User: A lone tyrosine stands among the glutamates and aliphatic side chains of a helical site on a plasmid mobilization protein from Holdemanella. What does a nanobody need to fit there?

Target sequence: MNKDKFIAFRVSNTEYEAIKNKSKELGFKNVSLYARKKMLTDKDEYLYNVDRILNLYSHLAQLEMEFETIKNEAGLSEHEILNYEKEFVNIENQLDEIK

Starting nanobody: EVQLVESGGGVVQPGGSLRLSCAASGFGGGKPSIYWYRQAAGIERELIARIFGPGGQNYVDSVKGRFTISRDNSENTMYLQMNSLRAEDTGLYYCAKKQISSETGELVDIWGQGTLVTVSS

In silico complex, binder last:
Amino acid sequence: MNKDKFIAFRVSNTEYEAIKNKSKELGFKNVSLYARKKMLTDKDEYLYNVDRILNLYSHLAQLEMEFETIKNEAGLSEHEILNYEKEFVNIENQLDEIK
Amino acid sequence: EVQLVESGGGVVQPGGSLRLSCAASGFGGGKPSIYWYRQAAGIERELIARIFGPGGQNYVDSVKGRFTISRDNSENTMYLQMNSLRAEDTGLYYCAKKQISSETGELVDIWGQGTLVTVSS
Repeated sequence: MNKDKFIAFRVSNTEYEAIKNKSKELGFKNVSLYARKKMLTDKDEYLYNVDRILNLYSHLAQLEMEFETIKNEAGLSEHEILNYEKEFVNIENQLDEIK
Repeated sequence: EVQLVESGGGVVQPGGSLRLSCAASGFGGGKPSIYWYRQAAGIERELIARIFGPGGQNYVDSVKGRFTISRDNSENTMYLQMNSLRAEDTGLYYCAKKQISSETGELVDIWGQGTLVTVSS
């Protein structure tokens, strides 16, 4: 495979650190691999990921509904119930952050 | 500060339809995410439907195919369309939001005052 072309552009220091950190967070070997993957992502892959994210929201709603039906019967303390409900909100907030 | 106000309850015959509204105010940016609950006399509140801001929704089996959540983003209003109503659907209907306080880190529940739906012949 020939990688004999170069693509370059300037970024601010803040942008550089953000891109670098995102690349590491997502497990890419280096920033160039992350940037290339991101630029080459086609519309079909994007729509597939949107559908997966919407399915995750729907599964979260299902878990919430199942928890609501059993929470008092499971012998959980009020504190334990609140901790579970807080985790559902935490998951929702993390899903909201996925772009 | 987030506030929720329900409206649209009333008396309807079995097989009829009603549309409830949940008006949300005090939201920052984004689309509101809410729960719909109902409470019949002598029974604990029952979660019946959930919708998230980006999309994604689910319903309990007893209302699937009969109830639909939608929204009007320009008004920050969510709707619960209730079709093929049954006597067992009678109760107070609430919209609610759960969030984590940025100040305390604790779960905060925000409820409307409820709107009464009576299904009777």

Advisor: That tyrosine is the target's Tyr57, and the nanobody's CDR2 lies against it. Nearby, polar binder groups meet target Glu64 and Glu92, while CDR3 covers target Glu85, Lys86 and Val89. Numbering is sequential along each chain and follows no antibody scheme.

Structures and outcomes here are all computed, so each verdict rests on a prediction and not on a measurement. Each mutant is compared with the baseline, the best design up to that point.

User: In CDR2, Asn58 hydrogen-bonds to target Gln62 and the backbone of Ser58, and rests against Ala61 and Met65. What does N58W do?

Advisor: Predicted binding is reduced. The mutant cannot be placed reliably on the target, so its contacts are unknown. Tryptophan is probably too bulky this close to the helix.

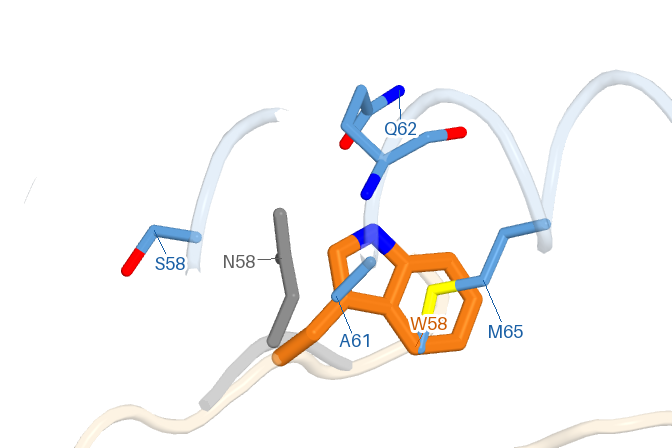
N58W laid onto the baseline's pose, with the old side chain gray, the new one orange, and target Ser58, Ala61, Gln62 and Met65 blue. In every panel, a dashed line is a polar contact in that particular model; some don't hold up in repeat predictions, and the text doesn't count them.

User: Leu107 in CDR3 leans on target Glu85. How does L107S fare?

Advisor: It scores below the baseline, with no dependable binding arrangement. A small polar serine may be a poor substitute for leucine against the carbon portion of the glutamate side chain.

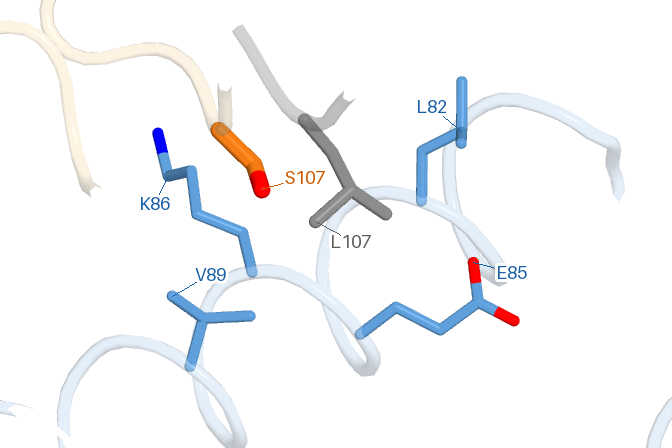
L107S beside target Leu82, Glu85, Lys86 and Val89.

User: Phe52 in CDR2 sits among target Tyr57, Leu60, Ala61 and Glu92. What about F52W?

Advisor: The edit reduces predicted binding. Tryptophan touches the same residues, and contacts appear between binder Pro54 and target Leu54, and between binder Leu107 and target Val89. However, binder Tyr37 and Asn58 lose their hydrogen bonds to target Glu68 and the Ser58 backbone, and binder Arg50 leaves target Ala61. The larger ring seems to fit only by shifting the surrounding interface.

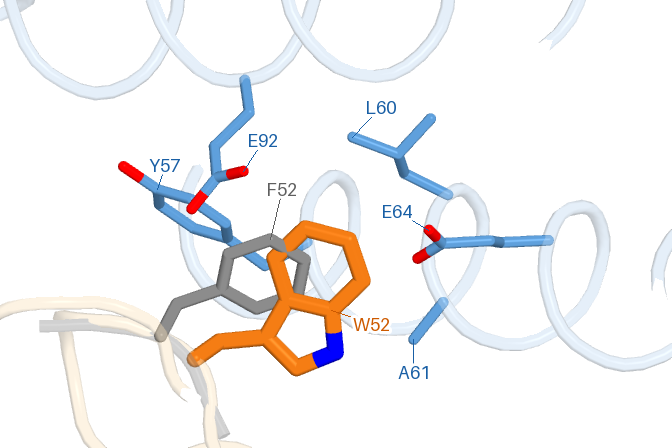
F52W among target Tyr57, Leu60, Ala61, Glu64 and Glu92.

User: Back at the binder leucine that touches target Glu85, what happens with L107I?

Advisor: This mutant scores below the baseline, and its placement is uncertain. Isoleucine is about as hydrophobic as leucine but branches nearer the backbone, which suggests that shape matters in this part of the loop.

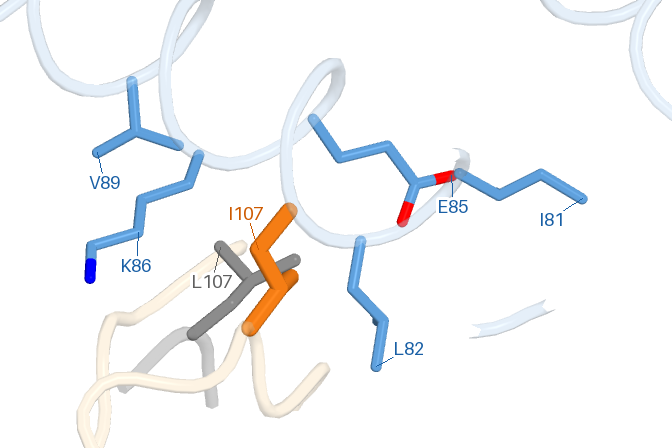
L107I laid onto the baseline's pose, near target Ile81, Leu82, Glu85, Lys86 and Val89.

User: Ser33 in CDR1 hydrogen-bonds to target Glu92. How does S33Y compare?

Advisor: Predicted binding is reduced, and no trustworthy complex emerges. Tyrosine also carries a hydroxyl, but holds it much farther from the backbone, probably too far out to make the same bond.

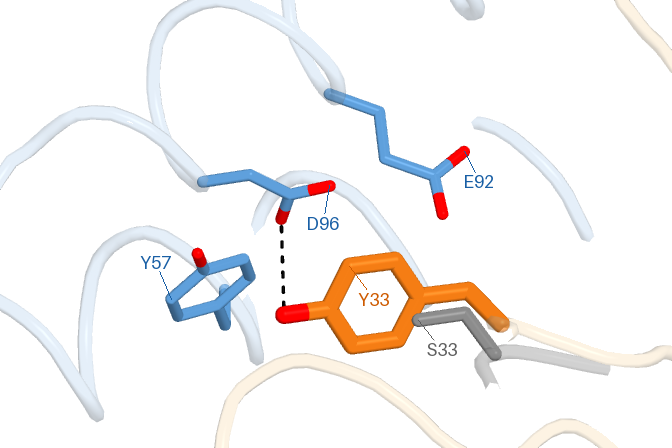
S33Y with target Tyr57, Glu92 and Asp96.

User: N58D changes the binder asparagine that bonds to target Ser58 and Gln62. What is the result?

Advisor: It scores far below the baseline, without a settled pose. Aspartate is nearly the same size, but its side chain cannot donate a hydrogen bond. It also brings negative charge toward an acidic surface, and either change could be costly.

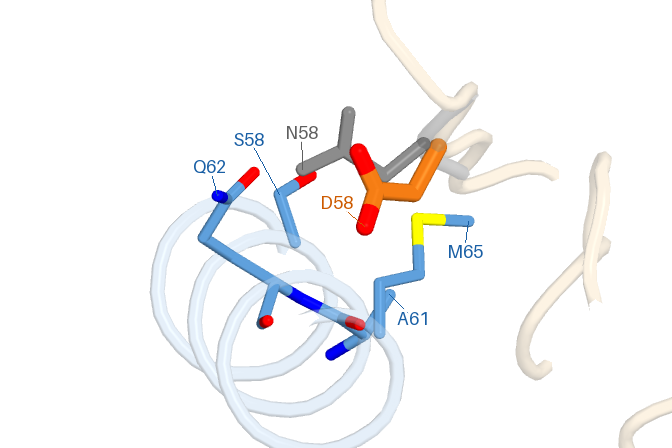
N58D laid onto the baseline's pose, beside target Ser58, Ala61, Gln62 and Met65.

User: Pro54 in CDR2 touches target Tyr57, and Lys98 in CDR3 forms a salt bridge with target Glu85. What do P54M and K98Y do together?

Advisor: Predicted binding is greatly reduced, and the new contacts cannot be read reliably. The pair removes both a proline that may brace the loop and a complementary charge, so the loss cannot be assigned to either edit.

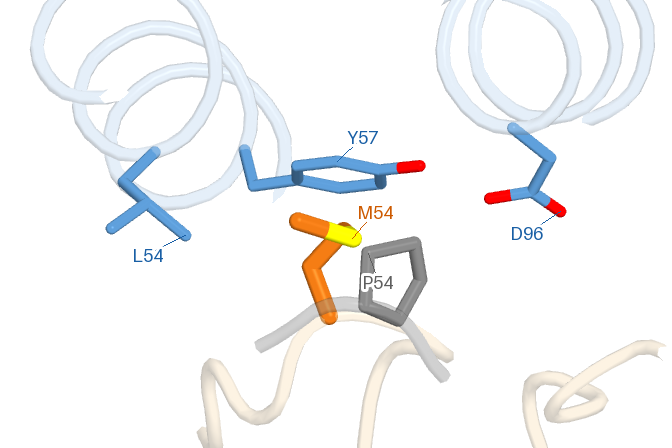
P54M near target Leu54, Tyr57 and Asp96.

User: Gly56 in CDR2 only grazes target Leu54, Tyr57 and Ser58. What comes of G56V?

Advisor: Predicted binding is improved, and G56V joins the baseline. Valine packs against those same residues, probably covering a partly hydrophobic patch that glycine leaves open.

Elsewhere, binder Ile100 gains contact with target Asn90, and binder Leu107 with Val89. Binder Arg50 loses contact with target Ala61, binder Val60 parts from Met65, and binder Asn58 gives up its bond to the Ser58 backbone. The gains apparently outweigh these losses.

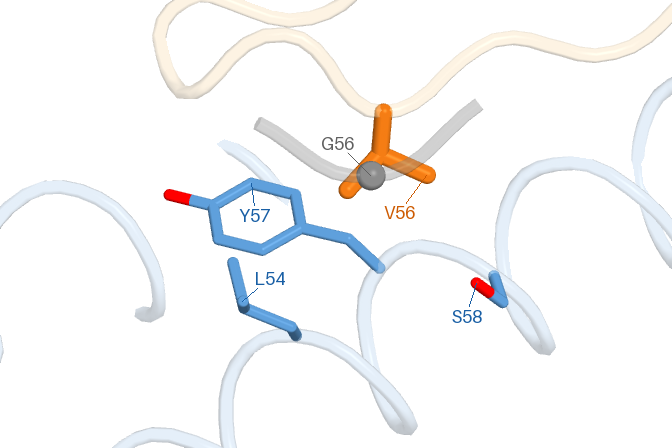
G56V beside target Leu54, Tyr57 and Ser58.

User: In CDR3, the backbone of Gly105 bonds to target Lys86, and Leu107 now lies against Glu85 and Val89. What about G105N with L107N?

Advisor: The mutant falls far below the baseline and has no convincing pose. A polar amide at 107 may suit that packing poorly, and asparagine at 105 may alter the turn, but their effects are not separated.

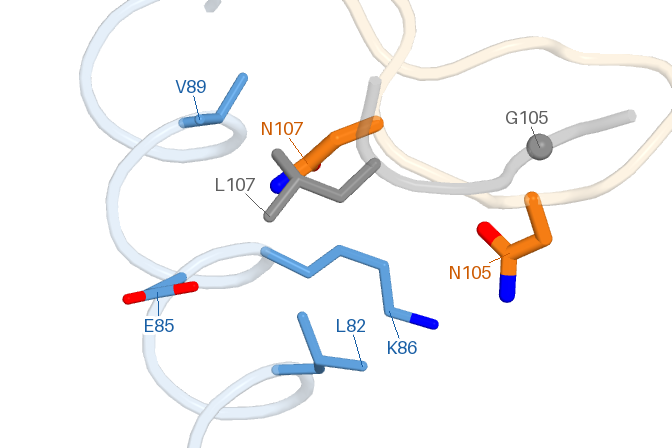
L107N and G105N with target Leu82, Glu85, Lys86 and Val89.

User: Binder Val56 covers target Leu54, Tyr57 and Ser58. Where does V56L land?

Advisor: Below the baseline. Leucine keeps contact with Tyr57 and Ser58 but loses Leu54, despite being longer. Valine's compact, early branching seems to match the patch more closely, and valine stays.

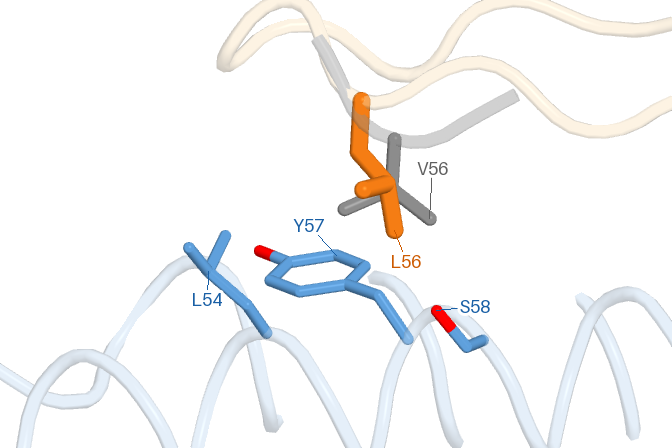
V56L next to target Leu54, Tyr57 and Ser58.

User: Its CDR2 neighbor Gln57 has no consistent contact with the target. What does Q57T do?

Advisor: Predicted binding is essentially unchanged. Threonine finds no lasting partner either, as might be expected of a side chain outside the interface. The baseline keeps glutamine.

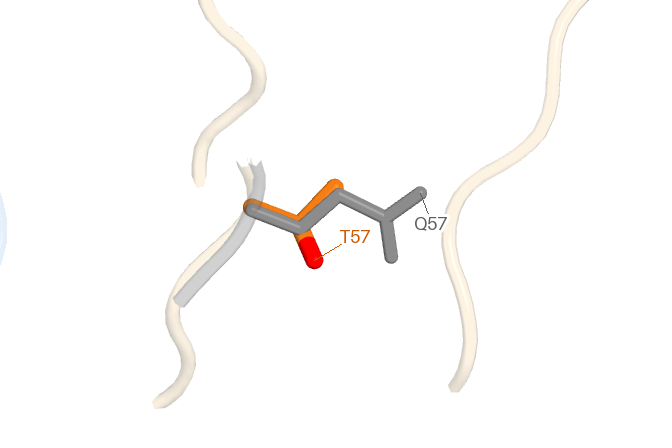
Q57T, with no target residue close enough to be drawn.

User: Arg50 in CDR2 lies against target Glu64 and forms salt bridges with it and Glu92, while binder Asn58 touches Ala61 and Met65. How do R50G and N58Y fare together?

Advisor: They sharply reduce predicted binding, leaving the pose unresolved. Glycine removes the positive charge between the glutamates, and tyrosine adds bulk where tryptophan is also disfavored. Both are plausible causes, though neither is isolated.

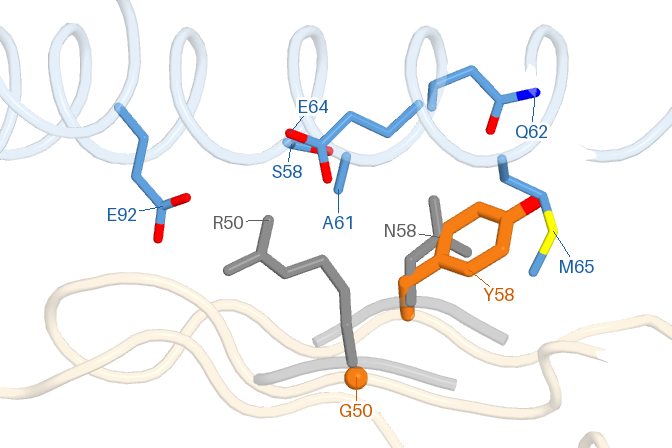
N58Y and R50G among target Ser58, Ala61, Gln62, Glu64, Met65 and Glu92.

User: Binder Ser33 bonds to target Glu92, and Ile100 in CDR3 rests on Lys86, Val89 and Asn90. What about S33N plus I100V?

Advisor: The pair scores below the baseline. Asn33 bonds to and packs against Glu92 and adds a hydrogen bond to target Asp96, while the shorter Val100 loses Asn90. Binder Arg50 also stops packing against target Glu64, and binder Val56 against Leu54. The lost packing may outweigh the added bond, but either edit could be responsible.

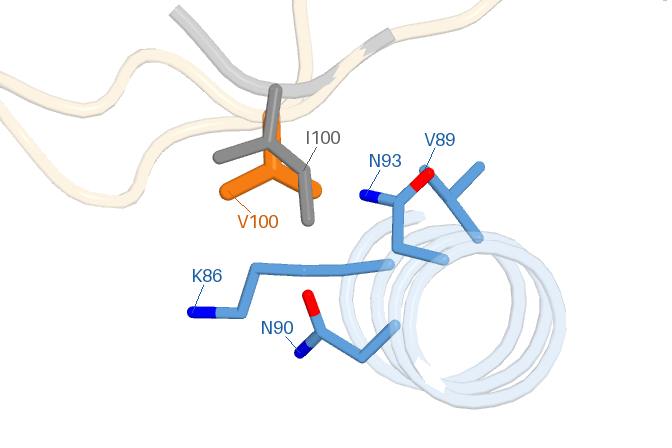
I100V beside target Lys86, Val89, Asn90 and Asn93.

User: And S33A alone, at that same binder serine bonded to target Glu92?

Advisor: Predicted binding is greatly reduced. Alanine hardly reaches Glu92, and binder Arg50 loses its salt bridge to that glutamate too. The serine hydroxyl may hold Glu92 where the arginine can meet it, which would explain such a large effect from so small an edit.

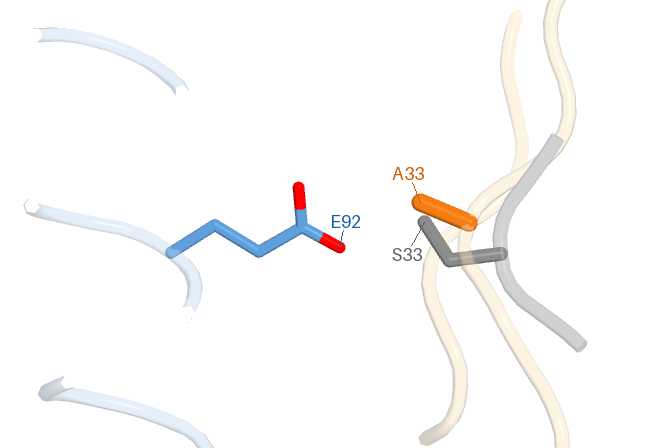
S33A next to target Glu92.

User: Asp109 in CDR3 is near target Glu85 in the starting design, though it makes no stable contact in the baseline. What happens with D109I?

Advisor: It scores above the baseline and is carried forward. Isoleucine only brushes Glu85, so direct contacts do not explain the gain. Removing a negative charge near the glutamate is one plausible reason.

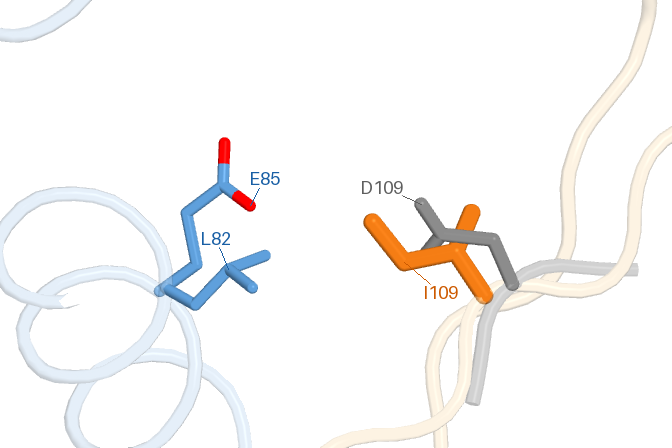
D109I near target Leu82 and Glu85.

User: In this baseline, binder Asn58 touches target Ala61 and Met65 and bonds to Gln62, while Gln99 in CDR3 just skims Val89. What do N58G and Q99E do?

Advisor: Together they improve predicted binding, and both enter the baseline. Gly58 makes only faint contact with Ala61 and Met65, and Glu99 still skims Val89. The new contacts lie elsewhere: the backbone of binder Leu47 bonds to target Glu68, binder Val60 returns to Met65, and binder Lys98 packs against Val89. Glycine may let the nanobody settle closer to the helix, but the credit cannot be divided between the edits.

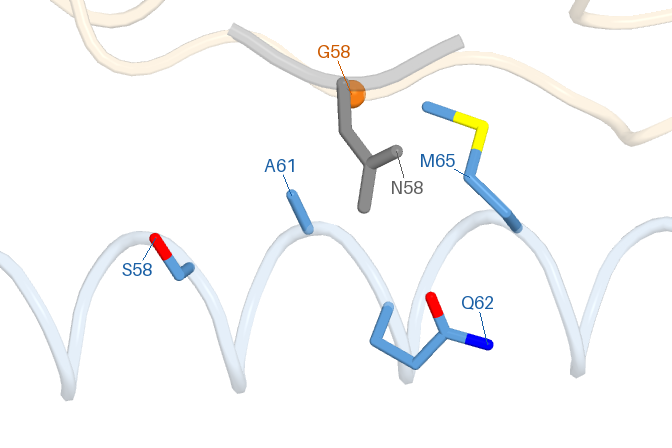
N58G beside target Ser58, Ala61, Gln62 and Met65.

User: Binder Gly105 has its backbone bond to target Lys86, and binder Leu107 now touches Leu82, Glu85, Lys86 and Val89. How does G105Y with L107A compare?

Advisor: It scores about level with the baseline, so neither edit is kept. Tyr105 preserves the backbone bond, which needs no particular side chain, while Ala107 touches only Glu85 and Lys86. Binder Lys98 shifts its packing from target Val89 to Glu85. Leucine is evidently dispensable in this setting, although one edit may be offsetting the other.

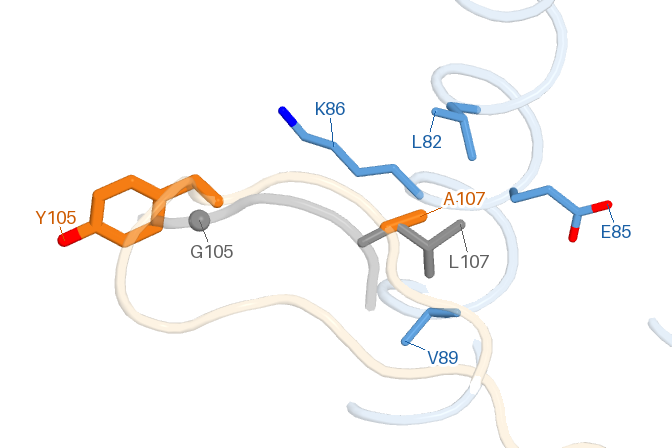
L107A and G105Y with target Leu82, Glu85, Lys86 and Val89.

User: What about F52N, at the binder ring lying against target Tyr57, Leu60, Ala61 and Glu92?

Advisor: Predicted binding is reduced. Asparagine hydrogen-bonds to Glu92 but gives up the ring's packing. Binder Arg50 regains target Ala61, while binder Val56 loses Leu54. A new polar bond apparently cannot replace the cover that phenylalanine gives this largely hydrophobic patch.

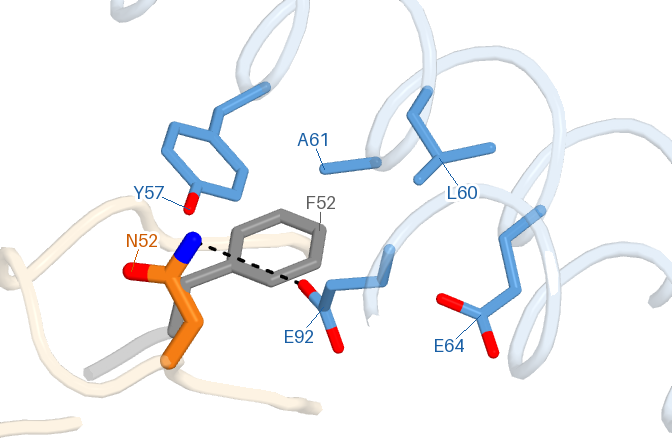
F52N among target Tyr57, Leu60, Ala61, Glu64 and Glu92.

User: Which design ranks highest overall?

Advisor: The one carrying G56V, N58G, Q99E and D109I. It scores far above the start, and its interface is predicted with confidence.

Final nanobody: EVQLVESGGGVVQPGGSLRLSCAASGFGGGKPSIYWYRQAAGIERELIARIFGPGVQGYVDSVKGRFTISRDNSENTMYLQMNSLRAEDTGLYYCAKKEISSETGELVIIWGQGTLVTVSS

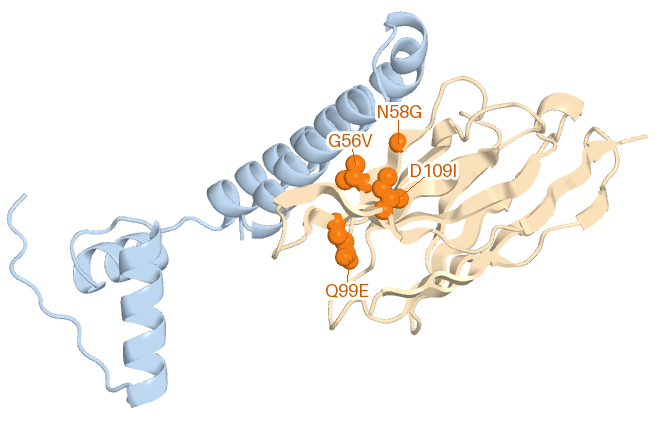
The whole final complex, with the target pale blue, the binder pale orange, and the side chains that differ from the start as orange spheres.

User: So what does this target want from a binder?

Advisor: Around target Tyr57, the predictions favor closely fitted hydrophobic side chains. Binder Phe52 ranks above both tryptophan and asparagine, and Val56 above both glycine and leucine, with Pro54 alongside. Binder framework residues Leu47 and Val60 extend the packing over target Met65.

At the target's glutamates, they favor hydrogen-bond donors and positive charges. Binder Ser33 offers a short hydroxyl to Glu92, Tyr35 bonds to Glu64, Arg50 bridges both, and Lys98 pairs with Glu85. The case for those last three rests on modelled contacts or combined edits.

In CDR3, Ile100 and Leu107 cover target Lys86 and Val89, while the Gly105 backbone and the charge of Glu106 engage Lys86. The predictions also favor isoleucine over aspartate at binder position 109, and glycine at 58 when paired with Glu99.

They argue against a bulky or acidic residue at binder position 58, alanine or tyrosine at 33, and polar residues or isoleucine at 107, though alanine is tolerated there alongside Tyr105.